# A nanobody against a Chloroflexota MIP18 family-like protein

The starting nanobody lay across the C-terminal helix of its target, a MIP18 family-like domain-containing protein from Chloroflexota, with CDR3 reaching a neighboring helix. Structures and binding outcomes alike were predictions, with no experimental measurements behind them.

Target: MSLEATLREQILLRLVQVIDPETGVDVLRMQLVEDLEVDEATGTVSYRFRPSSPLCPLALSLATDIKHAIAGIPGVHQQHITVTNYVRAEDLTQIINQDEA

Starting nanobody: DVQLVESGGGLVQPGGSLRLSCAYSGSISSKSLMDWYRQAPGKERELVAGILMRGKDSADSTNYADSVKGRFTISRDSAKNTVYLQMNSLKPEDTAVYYCNALQSIRGRLEQYWGQGTQVTVSS

Co-folded model of the target and the binder:
């Protein structure tokens, strides 16, 4: 256990545990999370979610799992997520951010 | 609890039409994403059509897979808590189990639900 891990480091540790069930590879190695930015003082986390293909059948489930993994970290208070490379990018972006301040 | 129940599947000849219904119960928000997927034997589940419901005073957003554009139409009737998939000019390659899916946010937590599926068979 690291008592000195930054919020960014904690996020990365959680994301390596989120596995794409089609590949068996974590979402970071798959490069599904891009441009991760963390404001440690406010607990605001921003990133791009980029499915590996525009028709990814797991896009909704993976976006959900990523958001929940980050939300479970003490000190994270809100997330701002942009979906790219997906046929439903605009619609998914709207839903996934609906209740964020 | 939330339930999604598909109906309207069946056997139809090529060139025919069917309308699938996805009735939803529970606390599905009037601002949610509702999709139809299909899965043919031995194939992966694929997106067919989706609708983003934006409440009563805003236009919905719809998307279609290229293979069904111009033949299928997704719509909703919020008074009946139902999303429809109108399928025209059906082809044998449309044969599949069709599934309804919903995604919504409740106080920042995403919830996804699946229906049980309804069989569509296009055969002469």
């Amino acid at each position: 256990m690291s008592l000195e891990a930054t919020l960014r480091e904690q996020i990365l540790l959680r994301l390596v545990q989120v596995i794409d069930p089609e590949t068996g590879v974590d979402v970071l190695r798959m490069q599904l999370v891009e441009d991760l930015e963390v404001d440690e003082a406010t607990g605001t986390v921003s990133y791009r979610f980029r499915p590996s293909s525009p028709l990814c059948p797991l896009a909704l489930s993976l976006a959900t799992d990523i958001k929940h993994a980050i939300a479970g970290i003490p000190g994270v208070h809100q997330q701002h997520i942009t979906v790219t490379n997906y046929v439903r990018a605009e619609d998914l972006t709207q839903i996934i951010n609906q209740d964020e301040a | 609890d939330v339930q999604l129940v598909e109906s309207g599947g069946g056997l139809v000849q090529p060139g025919g039409s069917l309308r699938l219904s996805c009735a939803y119960s529970g606390s599905i928000s009037s601002k949610s994403l509702m999709d139809w997927y299909r899965q043919a034997p031995g194939k992966e589940r694929e997106l067919v059509a989706g609708i983003l419901m934006r409440g009563k005073d805003s236009a919905d957003s719809t998307n279609y897979a290229d293979s069904v554009k111009g033949r299928f139409t997704i719509s909703r009737d919020s008074a009946k808590n139902t999303v429809y998939l109108q399928m025209n000019s059906l082809k044998p390659e449309d044969t599949a189990v069709y599934y309804c899916n919903a995604l919504q946010s409740i106080r920042g937590r995403l919830e996804q639900y699946w229906g049980q599926g309804t069989q569509v068979t296009v055969s002469s």

Numbering runs sequentially along each chain. Mutated residues are the nanobody's, and their contact partners are the target's.

The nanobody's Leu33 (CDR1), Leu52 (CDR2), Leu103 and Leu110 (both CDR3) surrounded target Ile95. Its Asp35 formed a salt bridge with target Arg88, while its CDR3 backbone hydrogen-bonded to Lys67, His68 and Asp99. Each candidate was made from, and compared with, the best design so far, the parent sequence.

## Candidate 1

This candidate carried proline in place of Leu52, threonine in place of Leu103, phenylalanine in place of Ile106 and glutamate in place of Gly108. Both leucines had touched Ile95, Ile106 had grazed Asp99, and Gly108 had backbone bonds to Lys67 and Asp99.

Predicted affinity stood far below that of the parent sequence. No reliable pose emerged; thinning the hydrophobic cover over Ile95 may have contributed.

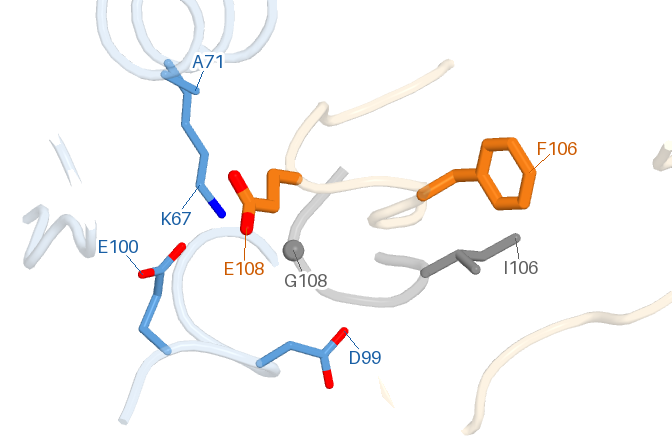
Glu108 and Phe106 laid onto the parent pose near Lys67 and Asp99, with old side chains gray, new ones orange and target residues blue. In every panel, a dashed line is a polar contact in that particular model; the text follows the consensus of the predictions, so the two can differ.

## Candidate 2

Methionine went in place of Leu33, aspartate in place of Arg109 and leucine in place of Gln112. Leu33 had contacted Arg88, Asp91 and Ile95, Arg109 had rested on His68, and Gln112 had hydrogen-bonded to Ser61.

The variant was a stronger predicted binder and became the parent sequence. Met33 additionally reached Leu60 and Leu92, Leu112 lay against Leu60 and Ser61, and Asp109 hydrogen-bonded to His68. Better burial of the target's leucines plausibly helped, though no mutation was isolated.

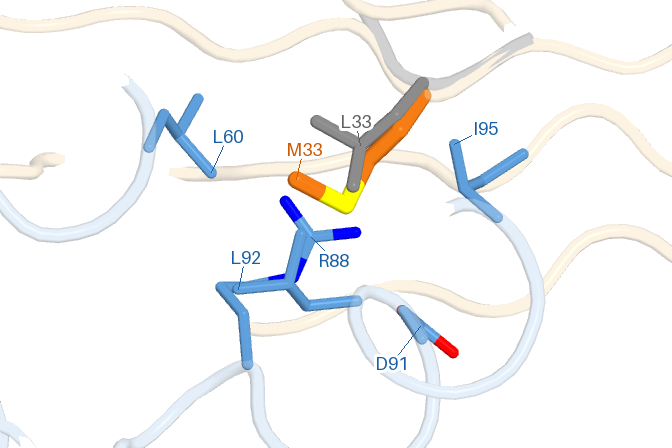
Methionine in place of Leu33, among Leu60, Arg88, Asp91, Leu92 and Ile95.

## Candidate 3

The mutations were glutamate in place of Ser32, asparagine in place of Arg54, valine in place of Gly108 and glycine in place of Leu112. The first two positions had skimmed the C-terminal helix; Gly108 had bonded to Lys67, and Leu112 had covered Leu60.

The prediction was much poorer binding, without a dependable pose. Glycine would have uncovered Leu60, and branched valine may have strained CDR3.

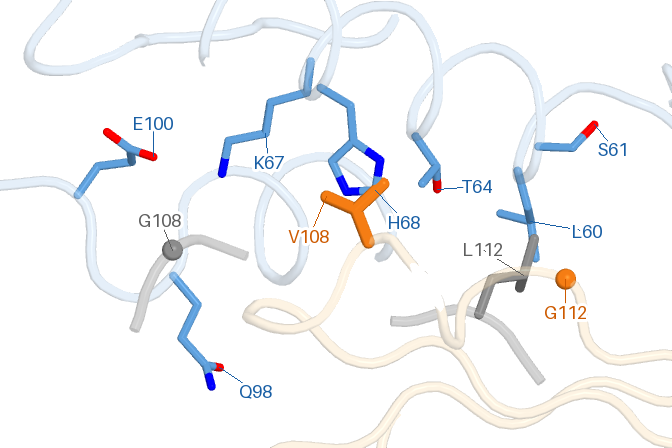
Val108 and Gly112 laid onto the parent pose near Leu60, Ser61 and Lys67.

## Candidate 4

Here lysine stood in place of Ile51, lysine in place of Asp109 and glycine in place of Leu110. Ile51 had brushed Arg88, Asp109 had bonded to His68, and Leu110 had nestled among Thr64, Lys67 and Ile96.

This was a large predicted downgrade, with placement uncertain. Removing the leucine wedged between the helices was a likely cost.

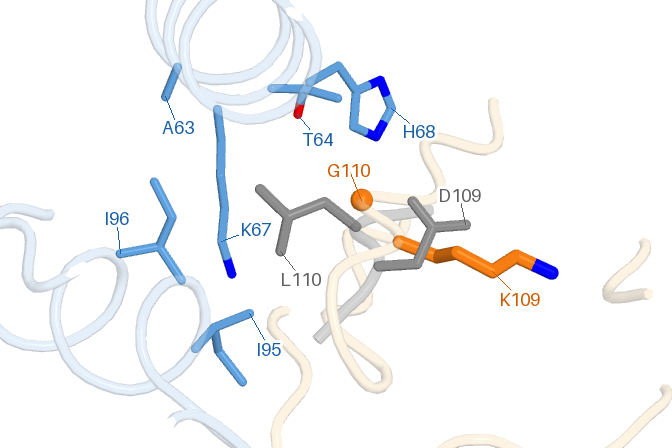
Gly110 and Lys109 laid onto the parent pose beside Thr64, Lys67, His68 and Ile96.

## Candidate 5

Serine was put in place of Lys31, isoleucine in place of Ser105 and threonine in place of Arg107. Lys31 and Ser105 had lightly touched Ile95 and Gln98; Arg107 had a backbone bond to Asp99.

Computed affinity fell far below the parent's, and no pose was trustworthy. These modest contacts did not explain so large a drop.

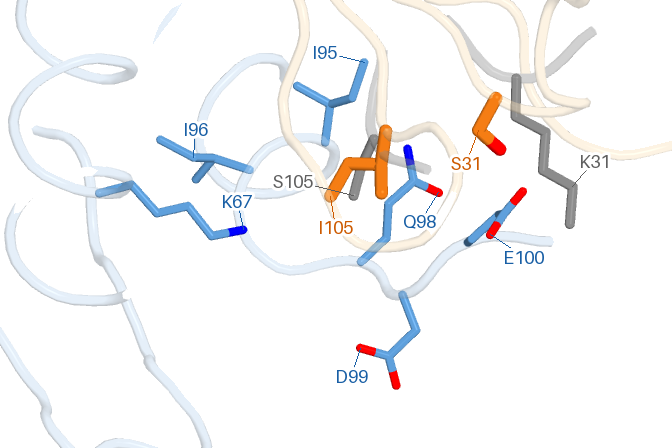
Ser31 and Ile105 near Ile95, Gln98 and Asp99.

## Candidate 6

This one had phenylalanine in place of Leu52, asparagine in place of Ser105, arginine in place of Asp109 and tyrosine in place of Glu111. Leu52 had lain against Asp91, Gln94 and Ile95, Ser105 had grazed the helix end, and Asp109 had bonded to His68. Glu111 had no steady partner.

The variant was predicted to bind more strongly and became the parent sequence. Phe52 kept the leucine's partners, Arg109 again rested on His68, and Tyr111 stayed free. Asn105 hydrogen-bonded to the backbone of Ile95 and Gln98, plausibly capping the helix end. The nanobody's unchanged Arg54 gained a salt bridge to Asp91 and a hydrogen bond to Gln94, so the credit could not be assigned to one contact.

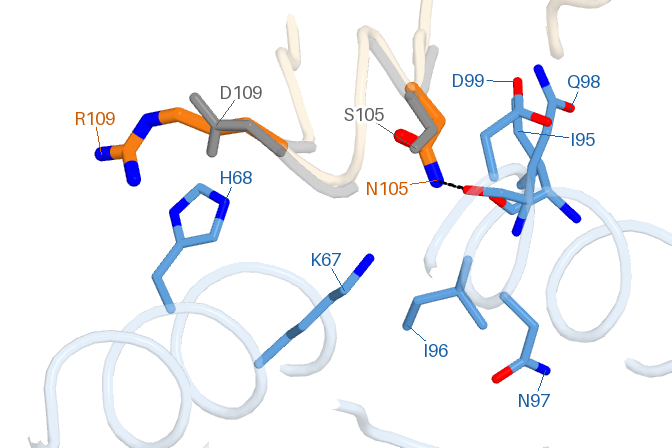
Asn105 and Arg109 with Lys67, His68, Ile95 and Gln98.

## Candidate 7

Glutamine went in place of Lys31, which had skimmed Ile95 and Gln98, and tyrosine in place of Arg54, the partner of Asp91 and Gln94.

Modelled binding came out much poorer. Gln31 hydrogen-bonded to Gln98 and Tyr54 to Gln94, but Asp91 lost both its salt bridge and its bond to the nanobody's Ser61. Neutral hydrogen bonds apparently could not replace the charge pair.

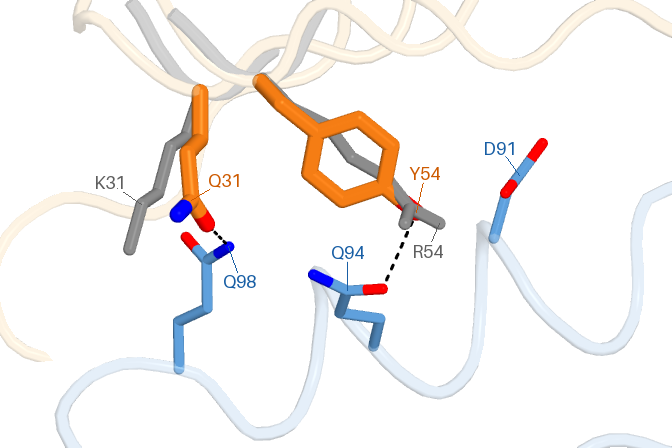
Gln31 and Tyr54 facing Asp91, Gln94 and Gln98.

## Candidate 8

The candidate combined threonine in place of Ser32, phenylalanine in place of Met33, proline in place of Gly50 and phenylalanine in place of Leu112. Ser32 had grazed Ile95, Gly50 had grazed Arg88, and the other two had shared Leu60.

It amounted to a steep predicted downgrade, lacking a credible pose. Rigid rings may have crowded Leu60, and proline could have distorted the nanobody's strand.

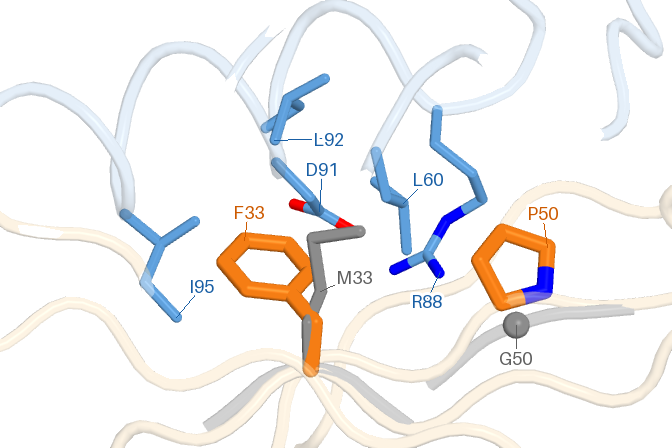
Phe33 and Pro50 laid onto the parent pose near Leu60, Arg88 and Ile95.

## Candidate 9

Tyrosine stood in place of Met33, glutamate in place of Asp35, leucine in place of Ile51 and glutamate in place of Leu110. Met33 and Leu110 had supplied hydrophobic packing, Asp35 had paired with Arg88, and Ile51 had brushed it.

Expected affinity was far below the parent's, with the pose unresolved. Burying glutamate against Ile96 was probably unfavorable, as was another ring at position 33.

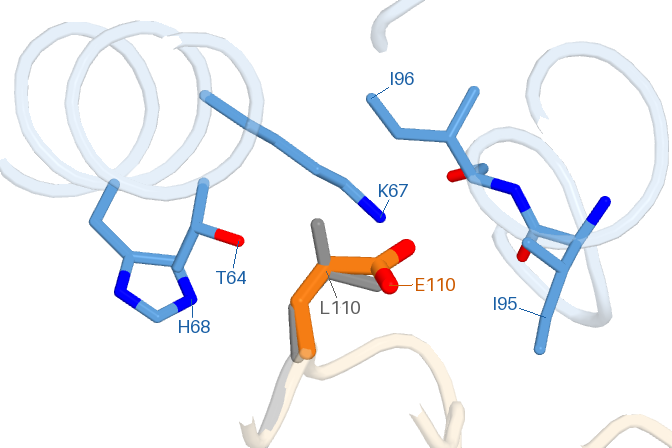
Glu110 laid onto the parent pose among Thr64, Lys67 and Ile96.

## Candidate 10

The mutations were serine in place of Gly50, near Arg88; glutamine in place of Asn105, which had bonded to the helix end; and asparagine in place of Leu112, on Leu60.

The variant was a far weaker predicted binder and could not be placed reliably. The longer amide may have overshot its backbone partners, while polar Asn112 would have suited Leu60 poorly.

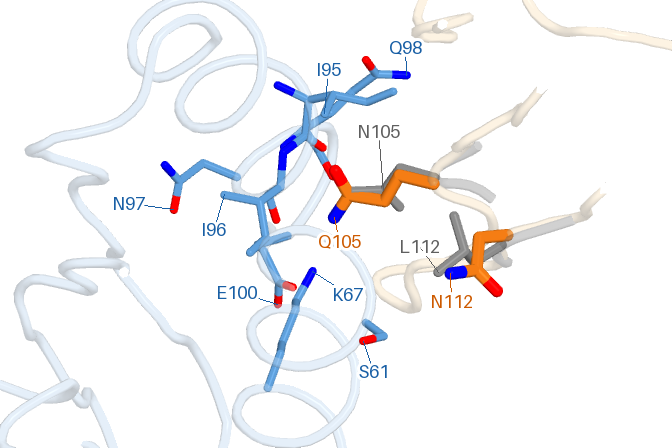
Gln105 and Asn112 laid onto the parent pose near Ser61, Ile95 and Gln98.

## Candidate 11

Arginine went in place of Lys31, at the interface's edge by Gln98, and tyrosine in place of Asp35, the partner of Arg88.

The computed result was much poorer binding and no convincing pose. Trading a compact salt bridge for a bulky neutral ring seemed the likelier cause.

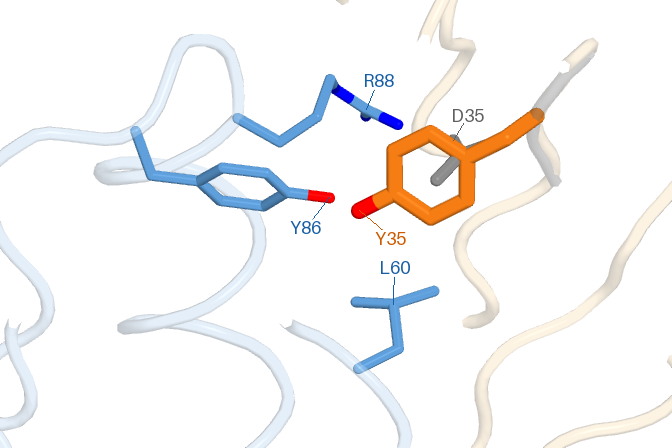
Tyr35 laid onto the parent pose beside Leu60, Tyr86 and Arg88.

## Candidate 12

This candidate had alanine in place of Lys31, which had grazed Ile95 and Gln98, and arginine in place of Asn105, which had bonded to their backbone.

The pair was a major predicted downgrade. Arg105 kept those bonds but brought positive charge close to Lys67, which lost its contacts with the nanobody's Gly108 and Leu110. Repulsion probably disturbed the loop.

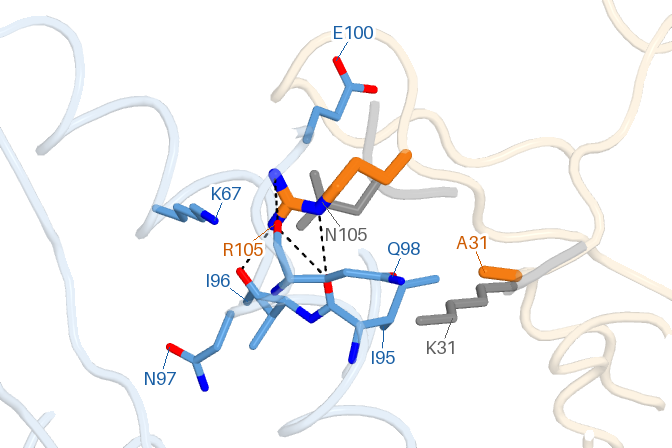
Arg105 and Ala31 near Lys67, Ile95 and Gln98.

## Candidate 13

Glutamate was put in place of Asp35, glycine in place of Asn101, lysine in place of Arg109 and histidine in place of Leu112. Asp35 had paired with Arg88, Arg109 had touched His68, Leu112 had covered Leu60, and Asn101 had grazed it.

Predicted affinity lay far below the parent's. The nanobody adopted a different pose, with His112 against Val16, Asp26, Leu28 and Arg29. Glu35 no longer met Arg88, suggesting that keeping the charge was insufficient.

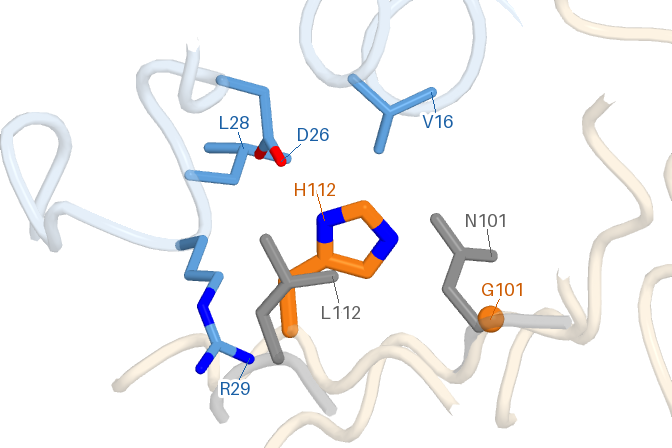
His112 and Gly101, with the parent laid onto the new pose, and target Val16, Asp26, Leu28 and Arg29.

## Candidate 14

Isoleucine stood in place of Phe52, lysine in place of Arg54, lysine in place of Asn105 and leucine in place of Gly108. The first three had gripped the C-terminal helix, and Gly108 had bonded to Lys67.

The variant was modelled as a much weaker binder, with no secure pose. Positive charge at position 105 may again have opposed Lys67.

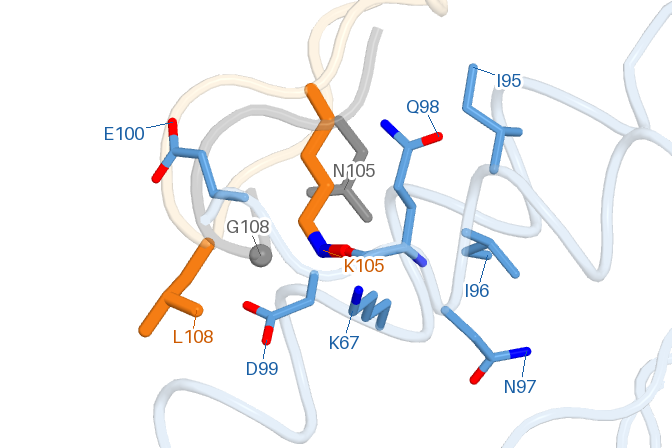
Lys105 and Leu108 near Lys67, Ile95 and Gln98.

## Candidate 15

Alanine went in place of Ser32, which had brushed Ile95, and arginine in place of Met53, which had no steady contact.

The prediction was improved binding, and this became the parent sequence. Neither new residue steadily touched the target, but the nanobody's Arg54 added a salt bridge to Glu90. Any benefit was probably indirect, perhaps through positioning of CDR2.

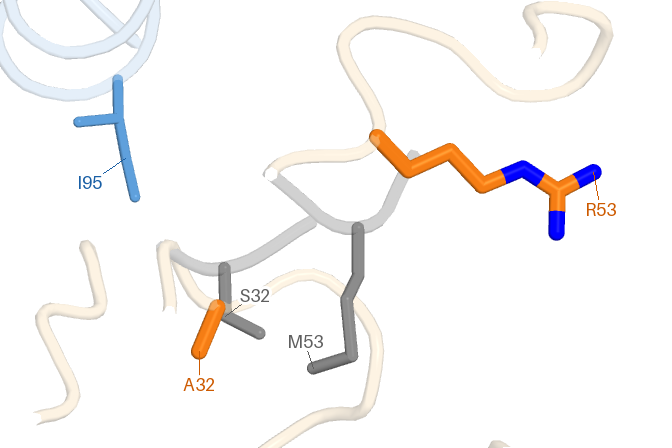
Ala32 and Arg53, shown with target Ile95.

## Candidate 16

The mutations were lysine in place of Arg54, asparagine in place of Leu103 and isoleucine in place of Leu112. Arg54 had bridged Glu90 and Asp91, Leu103 had skimmed the patch around Leu60, and Leu112 had covered Leu60 and Ser61.

Together they made a large predicted downgrade. Ile112 kept its partners and Asn103 met Leu60, but Lys54 paired only with Glu90, and the nanobody's Leu110 lost Thr64, Lys67 and His68. Both losses plausibly mattered.

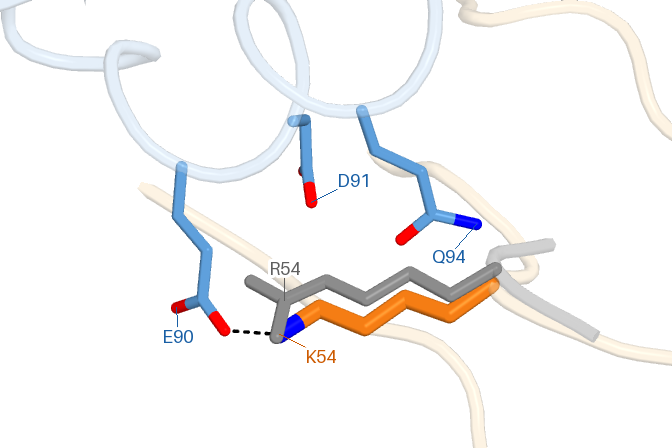
Lysine in place of Arg54, opposite Glu90, Asp91 and Gln94.

## Candidate 17

This one carried asparagine in place of Arg54, leucine in place of Gln104, tyrosine in place of Gly108 and isoleucine in place of Leu112. Arg54 had held the acidic pair, Gln104 had grazed Ile95, Gly108 had bonded to Lys67, and Leu112 had covered Leu60.

Computed affinity stood below the parent's. Asn54 hydrogen-bonded to Gln98 and Tyr108 leaned on Asp99, but these apparently did not repay the lost salt bridges, Lys67 bond and framework contacts with Pro57 and Tyr86.

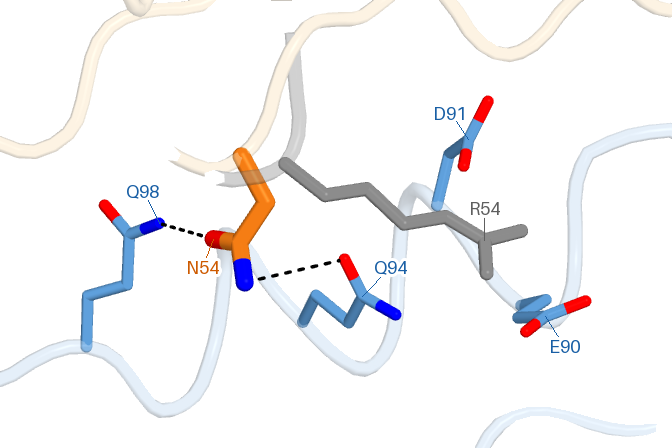
Asparagine in place of Arg54, with Glu90, Asp91, Gln94 and Gln98.

## Candidate 18

Tyrosine went in place of Phe52, phenylalanine in place of Arg54, leucine in place of Asn101 and aspartate in place of Gly108. Phe52 and Arg54 had flanked Asp91, Asn101 had grazed Leu60, and Gly108 had bonded to Lys67.

The variant was a far weaker predicted binder, without a reliable pose. Phenylalanine offered Glu90 and Asp91 no countercharge, one likely contributor.

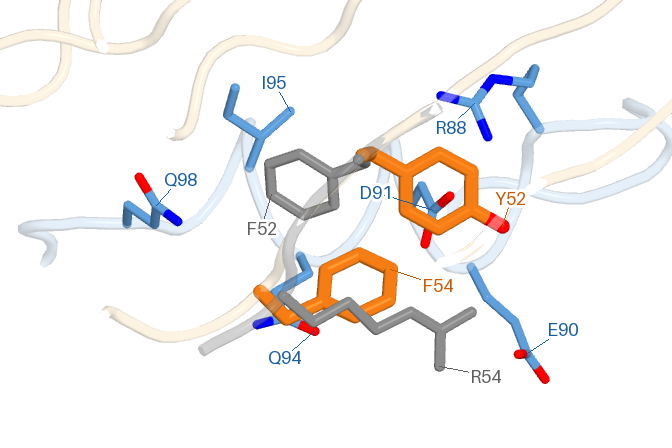
Phe54 and Tyr52 laid onto the parent pose near Glu90, Asp91, Gln94 and Ile95.

## What this target wants from a binder

Candidate 15 was the best design, with a confidently modelled interface and predicted binding far above the start. It retained Ala32, Met33, Phe52, Arg53, Asn105, Tyr111 and Leu112 as mutations.

Final nanobody: DVQLVESGGGLVQPGGSLRLSCAYSGSISSKAMMDWYRQAPGKERELVAGIFRRGKDSADSTNYADSVKGRFTISRDSAKNTVYLQMNSLKPEDTAVYYCNALQNIRGRLYLYWGQGTQVTVSS

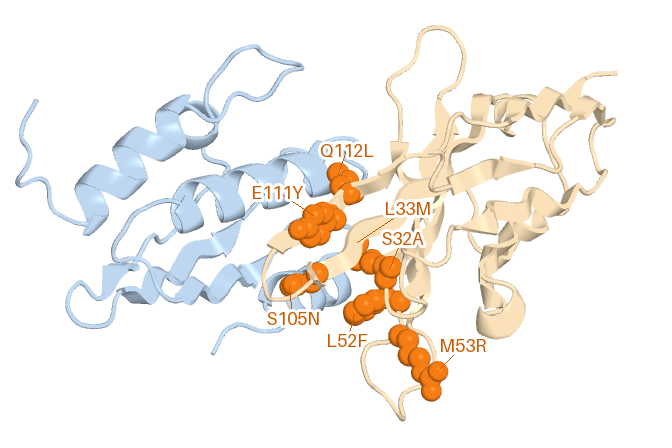
The final complex, with the target pale blue, the nanobody pale orange and side chains differing from the start as orange spheres.

The predictions favor hydrophobic cover for the target's Leu60, Leu92, Ile95 and Ile96, supplied by flexible Met33, aromatic Phe52, and leucines at 110 and 112. They favor matched charges around it: the nanobody's short Asp35 for Arg88, and its Arg54 for Glu90 and Asp91. In CDR3, they favor neutral Asn105 at the helix end and Gly108, whose backbone meets Lys67, while position 109 accommodated arginine or aspartate. The nanobody's Tyr37 and Leu47 add framework contacts with the target loops around Leu55 and Tyr86.

They argue against rings at nanobody position 33, positive charge at 105, any tested side chain at 108, glycine or polar residues at 110 and 112, and even conservative replacements of Asp35 or Arg54. Because mutations always came in groups, each of these preferences remains an inference.